Minibinder variants against the bacterial UPF0102 protein BRCON_2851

The starting design was a 91-residue minibinder that laid its sixth strand along a strand of the target, the bacterial UPF0102 protein BRCON_2851, and rested its helix against a target loop. All structures and outcomes here were computed, with each verdict coming from a score of the modelled interface and none from an experiment.

Target sequence: MDGCPDRKEFRSSRETGNFGETAAARFLYDRGYRILQRNYHCPAGEVDIIAEDHGTICFVEVKTRSQDFLRAPEDAVDAEKQRRMRATARHYLSRYRDVGSVRFDIVSVVLASTDTIELIELRTDVFPWEP

Starting design: MPEIRDMELEVDGKTYPAKRRERNGEPVYEVKAPKGIKLFIKYDPKKEGELIVIIELKDGKLSNRTIEFYPKRSSKRLVELAVARIIKAYQ

Backbone model:
């Protein structure tokens, strides 16, 4: 009988990423960010969360991490990734006449279990905006 | 209740004093890190909750970079790991 099992299932990589992104969006909202758009896609690239922080438009990359994250060396955003993120930001911002401050942020979400967050690390302004 | 007191952090074989202070009306731990950097750590050893680190650069200004940790269960060990990661980021 295929009833109503109360078993937890292992979360796929895509589901883990979606949970992490949702957690990141909630985390930013709770810190006073205004979420403008999620999962923005254009020919130049993708950005997970676009938000506003006190007048600054933030392009946010979300990374889901293992529990060993705190022991790992901090990753730099390589030049190729920076170029793609800037190009994506330019595409998003092209509809606005006067754009104020722009920032690039990274949120790392470390999961303790399928639906439990161990910690969230926010790194703001990880590389400069180049209009 | 007993006051929350200073503590010591063990980070990569070194001991860092974490002095109990008040910042903007909230209790924090102040840690003097290498390179003239100060860390202000919002952590309550008697409560599970948030671990937030504010970084003051050697010129006295706050870092444009914000590193905040929101553990399900905070602990002194997690504080030590967070501090280690931050110190490495500014080496």
């Amino acid at each position: 009988m295929d009833g109503c099992p109360d078993r937890k299932e292992f979360r796929s990589s895509r589901e883990t990423g979606n949970f992490g992104e949702t957690a990141a969006a909630r985390f930013l909202y709770d810190r006073g960010y205004r979420i403008l758009q999620r999962n923005y896609h254009c020919p130049a690239g993708e950005v997970d969360i676009i938000a506003e922080d006190h007048g600054t438009i933030c392009f946010v990359e979300v990374k889901t991490r293992s529990q060993d994250f705190l022991r790992a060396p901090e990753d730099a955003v390589d030049a190729e990734k920076q170029r793609r993120m800037r190009a994506t930001a330019r595409h998003y911002l092209s509809r606005y006449r006067d754009v104020g401050s722009v920032r690039f942020d990274i949120v790392s979400v470390v999961l303790a279990s399928t639906d439990t967050i161990e910690l969230i690390e926010l790194r703001t302004d990880v590389f400069p905006w180049e209009p | 209740m007993p006051e929350i007191r200073d503590m010591e952090l063990e980070v990569d074989g070194k001991t860092y004093p974490a002095k109990r202070r008040e910042r903007n009306g909230e209790p924090v731990y102040e840690v003097k890190a290498p390179k003239g950097i100060k860390l202000f750590i919002k952590y309550d050893p008697k409560k599970e909750g948030e671990l937030i680190v504010i970084i003051e650069l050697k010129d006295g200004k706050l870092s444009n970079r914000t590193i905040e940790f929101y553990p399900k269960r905070s602990s002194k060990r997690l504080v030590e790991l967070a501090v280690a990661r931050i110190i490495k980021a500014y080496q």

Binder Arg65, Glu68 and Arg85 formed salt bridges with target Glu74, Arg31 and Glu121, respectively. Binder Phe69 lay against target Leu70, Leu119 and Glu121. Below, residues belong to the binder unless marked as the target's, and each mutant was made from, and compared with, the best design so far.

Ile67→Val shortened a sixth-strand residue that grazed target Glu121 and Leu122. Predicted affinity was about the same, and isoleucine stayed. Valine rested against target Glu121, suggesting that either β-branched side chain suited the strand.

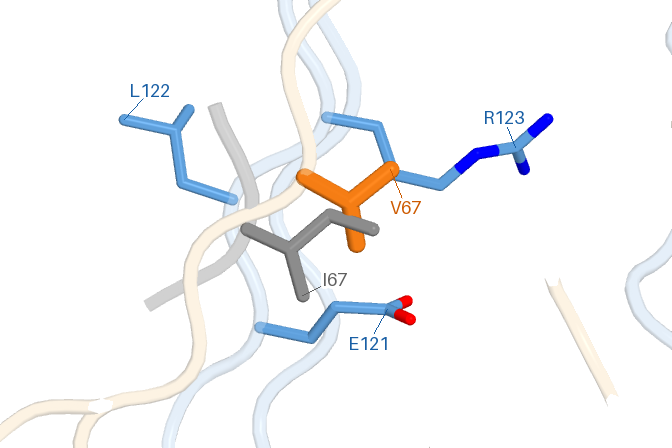
Ile67→Val, with the old side chain in gray, the new one in orange, and target Glu121, Leu122 and Arg123 in blue. Here and below, any dashes link polar atoms that lie close in one sampled model; some don't hold up in repeat predictions, and the text doesn't count them.

Thr66→Tyr and Ile67→Asn in the strand came with Leu81→Phe in the helix. The Thr66 backbone had hydrogen-bonded to target Thr124, while Ile67 had brushed target Glu121 and Leu122, and Leu81 target Leu70 and Arg71. The mutant was inferior by the score and was dropped. It could not be placed reliably on the target, and the three effects could not be separated.

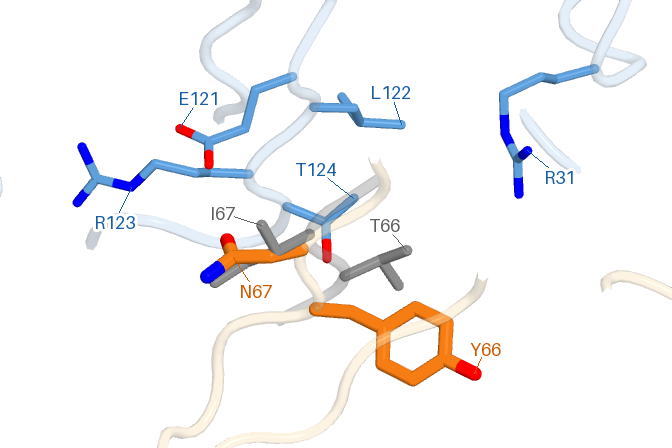
Thr66→Tyr and Ile67→Asn, with target Arg31 and Glu121 through Thr124.

Lys47→Phe changed a loop residue that had no lasting contact with the target. Predicted affinity was much higher, and this became the best design so far. Phe47 made no consistent contact either, but Tyr70 settled against target Glu118 and Leu119, and Phe69 left target Leu70. The benefit may have been indirect.

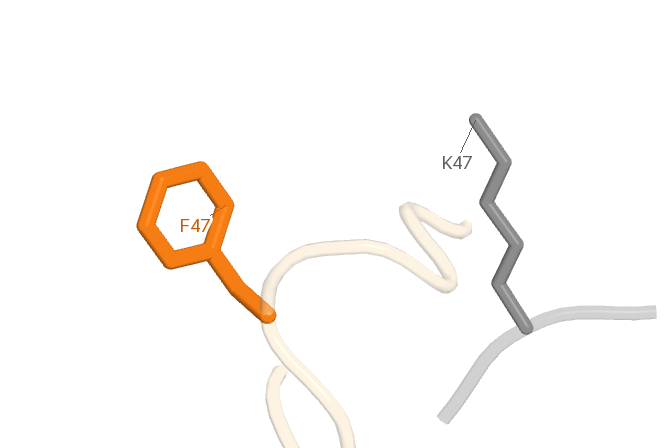
Lys47→Phe, with the old binder laid onto the new pose and no target residue near enough to draw.

Arg65→Lys, Phe69→His and Leu81→Ile were tried together. Arg65 had formed salt bridges with target Glu74 and Glu121, Phe69 had touched target Leu119, and Leu81 had leaned on target Leu70. The calculation strongly disfavored the mutant, which was set aside. No dependable pose emerged. Shorter reach at 65 or poorer hydrophobic packing at 69 and 81 could have contributed.

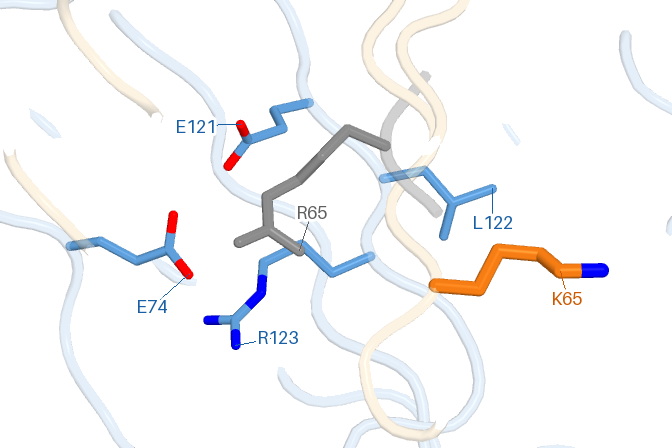
Arg65→Lys laid onto the earlier design's pose, with target Glu74, Glu121, Leu122 and Arg123.

Arg85→Ser replaced a helix residue that lay against target Leu70 and paired with target Glu74 and Glu121. Predicted affinity was lower, so arginine stayed. Serine only grazed target Leu70, presumably lacking the length and charge to engage the glutamates.

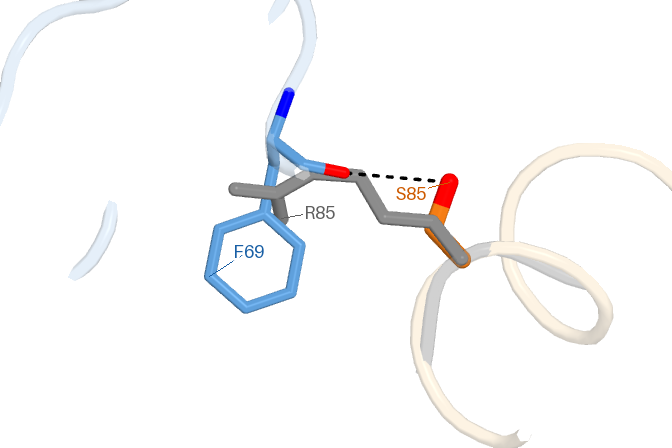
Arg85→Ser near target Phe69, with the old binder laid onto the new pose.

Glu50→Leu altered a fifth-strand residue that formed a salt bridge with target Arg31. The mutant was far inferior by the score and was discarded. Leucine found no regular partner and the binder shifted, with Ile67 gaining a backbone hydrogen bond to target Leu122 and Arg65 losing target Glu74 and Arg123. The bridge from Glu50 probably helped position the binder.

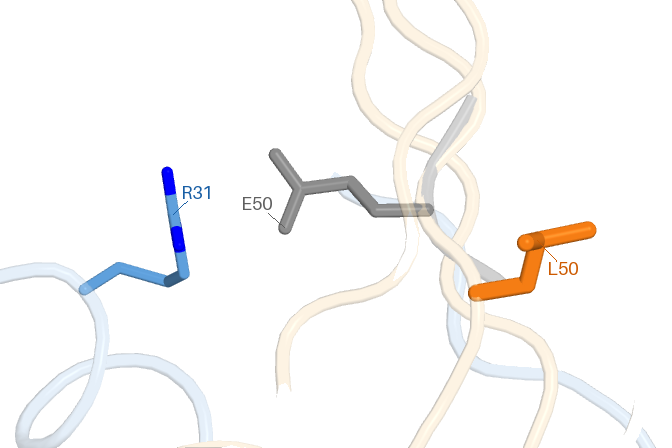
Glu50→Leu with target Arg31.

Ile67→Pro changed a strand residue that by now rested on target Leu119 and Glu121. Predicted affinity was much lower, and isoleucine was retained. The pose was uncertain, but proline lacks an amide hydrogen and restricts the backbone, so it likely distorted the pairing strand.

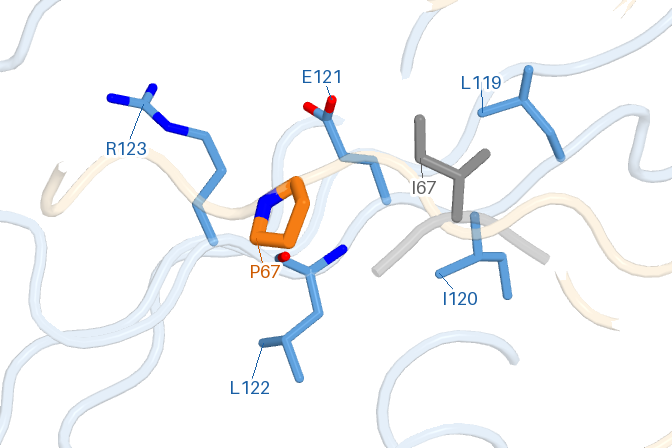
Ile67→Pro laid onto the earlier design's pose, with target Leu119 through Arg123.

Glu30→Leu, Glu68→Gln and Leu78→Arg were combined. Glu30, in the third strand, had no regular target contact, and Leu78, in the helix, brushed target Leu70. Glu68 touched target Phe27 and shared a backbone hydrogen bond with target Ile120. The calculation strongly favored the mutant, and all three substitutions were carried forward. Gln68 kept both contacts and hydrogen-bonded to target Arg31, which Phe47 now also touched. Neither Leu30 nor Arg78 consistently met the target, and this mutant alone could not apportion the credit.

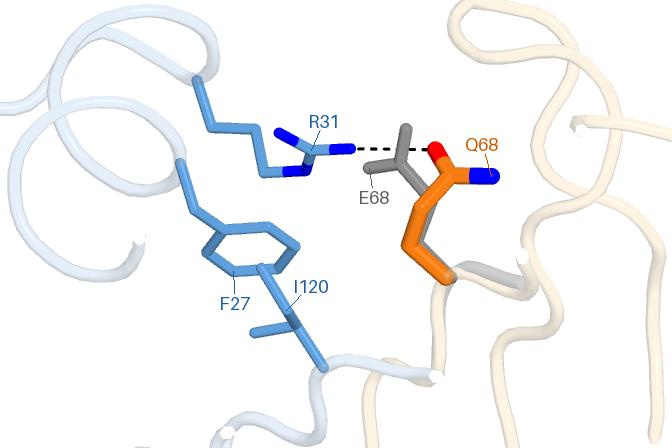
Glu68→Gln with target Phe27, Arg31 and Ile120.

Arg78→Leu restored the original helix residue where arginine had no persistent target contact. Predicted affinity was much lower, so Arg78 stayed. Leucine nestled against target Leu70, Glu118 and Leu119, and Asn64 bonded to target Thr124, but Glu50 and Gln68 lost their bonds to target Arg31. Arg78 therefore mattered in this background, perhaps because its charge complemented the nearby target Glu118.

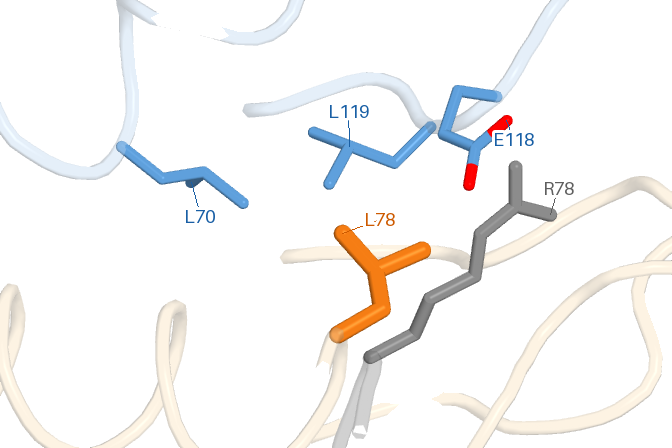
Arg78→Leu with target Leu70, Glu118 and Leu119, the old binder laid onto the new pose.

Arg85→Phe replaced a side chain that hydrogen-bonded to the backbone of target Phe69, touched target Leu70 and Glu74, and bridged to target Glu121. The mutant was far inferior by the score and was dropped. The ring lay on target Leu70 and Leu119, while Leu81 and Ala89 lost contacts. Hydrophobic bulk apparently could not stand in for arginine's polar bonds.

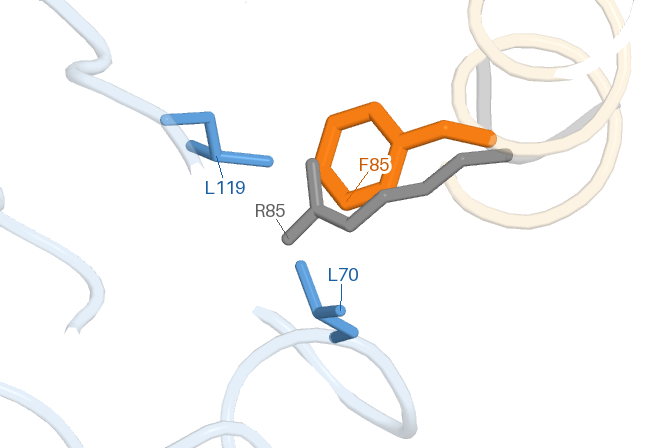
Arg85→Phe with target Leu70 and Leu119, the old binder laid onto the new pose.

Phe47→Gln exchanged a loop ring that now lay against target Asp30 and Arg31. Predicted affinity was essentially unchanged, and Phe47 remained. Glutamine made no lasting contact, so the ring's packing seemed dispensable.

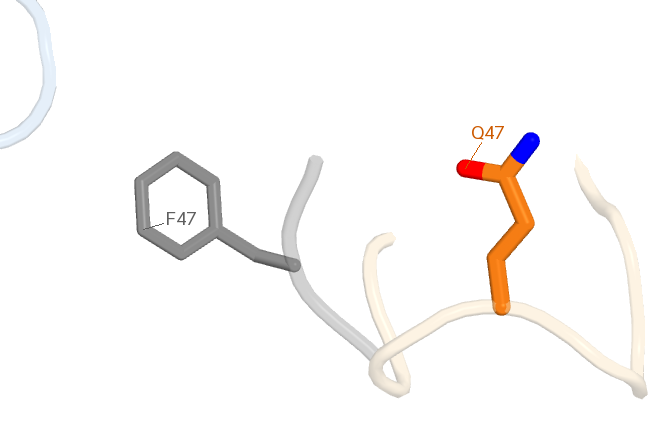
Phe47→Gln, with the old binder laid onto the new pose and no target residue within drawing range.

Ser63→Glu changed a sixth-strand residue with no consistent target partner. The mutant was superior by the score and became the best design so far. Glu63 had no such partner either, although Lys88 came to rest on target Pro73. The contacts offered no direct explanation.

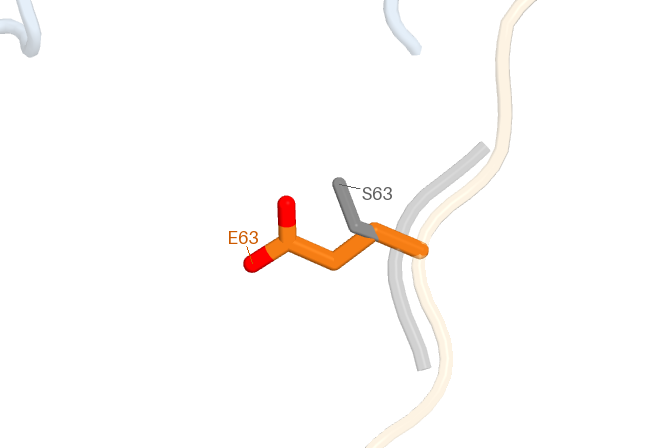
Ser63→Glu, with no target residue close enough to show.

Val11→Ile, Phe47→Arg and Arg73→Tyr came together. Val11, in the first strand, had grazed target Arg71, Phe47 had touched target Asp30 and Arg31, and the loop residue Arg73 had paired with target Glu118. The mutant was about level by the score and was not adopted. Ile11 had no regular contact, Arg47 bonded to the backbone of target Asp30 beside the like-charged target Arg31, and Tyr73 hydrogen-bonded to target Glu118. The new bonds may have offset what was lost.

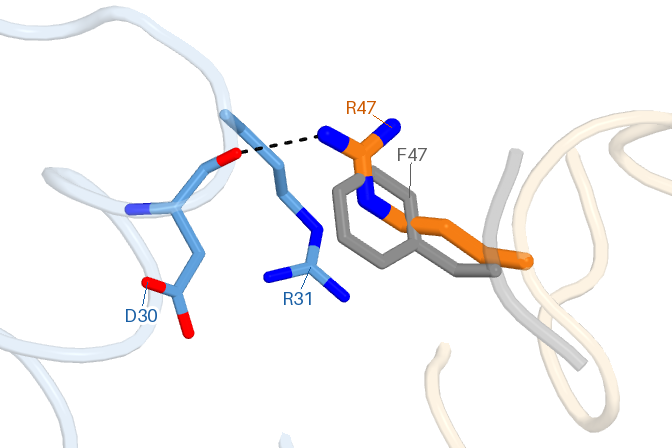
Phe47→Arg with target Asp30 and Arg31.

Gln68→Ile, Arg73→Tyr and Arg85→Gln replaced side chains bonded to target Arg31, Glu118 and Glu121, respectively. The calculation strongly disfavored the combination, and it was discarded. In a shifted pose, Ile68 kept its contacts with target Phe27 and Ile120 but lost target Arg31, Tyr73 hydrogen-bonded to target Glu118, and Gln85 merely lay against target Phe69 and Leu70. Earlier mutants made the loss of Arg85 a plausible cause, though it was not isolated here.

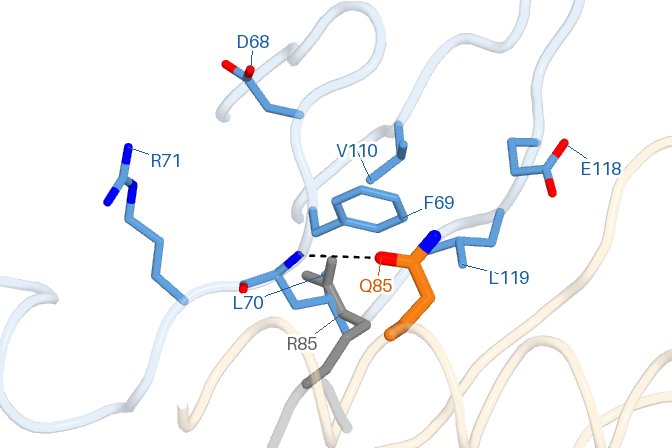
Arg85→Gln with target residues including Phe69, Leu70, Glu118 and Leu119.

Glu50→Thr put a small polar residue in place of the salt-bridge partner of target Arg31. Predicted affinity was much lower, and glutamate stayed. Threonine made no lasting contact, the binder moved, and the backbone bond to target Leu122 passed from Thr66 to Ile67. Asp44 took up target Arg31, apparently without making up for Glu50.

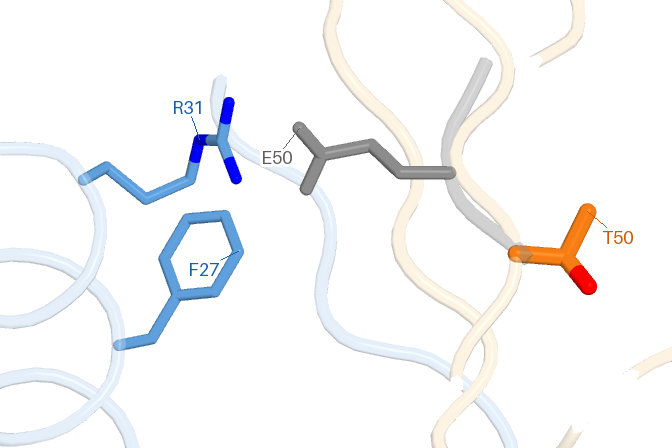
Glu50→Thr with target Phe27 and Arg31.

Pro71→Lys changed a loop residue resting on target Glu118. The mutant was inferior by the score and was not kept. Lysine still touched that glutamate and Arg78 gained a salt bridge to it, but Lys88 left target Pro73. Proline's rigidity may have helped hold the loop in shape.

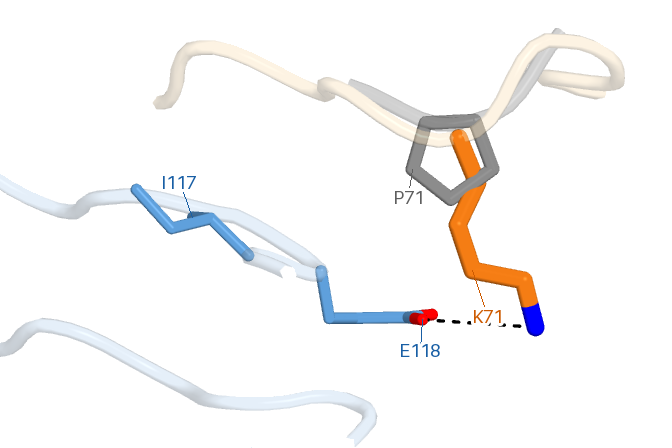
Pro71→Lys with target Ile117 and Glu118.

The best design overall carried Glu30→Leu, Lys47→Phe, Ser63→Glu, Glu68→Gln and Leu78→Arg. Its predicted affinity was much higher than that of the start, and its interface was modelled with confidence.

Final design: MPEIRDMELEVDGKTYPAKRRERNGEPVYLVKAPKGIKLFIKYDPKFEGELIVIIELKDGKLENRTIQFYPKRSSKRRVELAVARIIKAYQ

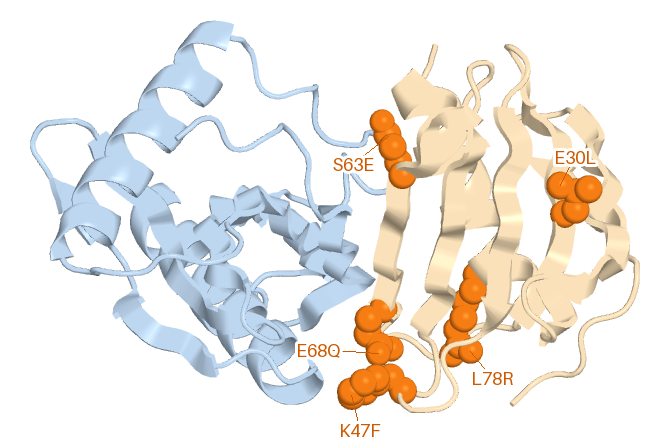
The final complex, with the target in pale blue, the binder in pale orange and the side chains that differ from the start as orange spheres.

The predictions favored a binder whose residues 66, 68 and 70 paired backbone to backbone with target Leu122, Ile120 and Glu118, while Ile67, Phe69 and Tyr70 covered target Leu119. Around this core they favored an acid at 50 for target Arg31, and arginine at 85 to reach both target Glu121 and the backbone of the target loop. Arginine at 78, glutamate at 63 and proline at 71 each outranked the one alternative tried, for less evident reasons. Gln68, Arg73 and Leu81 met target Arg31, Glu118 and Leu70, but were never varied alone. Position 47 accepted phenylalanine or glutamine, and position 67 isoleucine or valine. By the calculation, the things to avoid were proline within the pairing strand, lysine at 47 or 71, and uncharged replacements at 50, 78 or 85, even those that offered hydrophobic packing.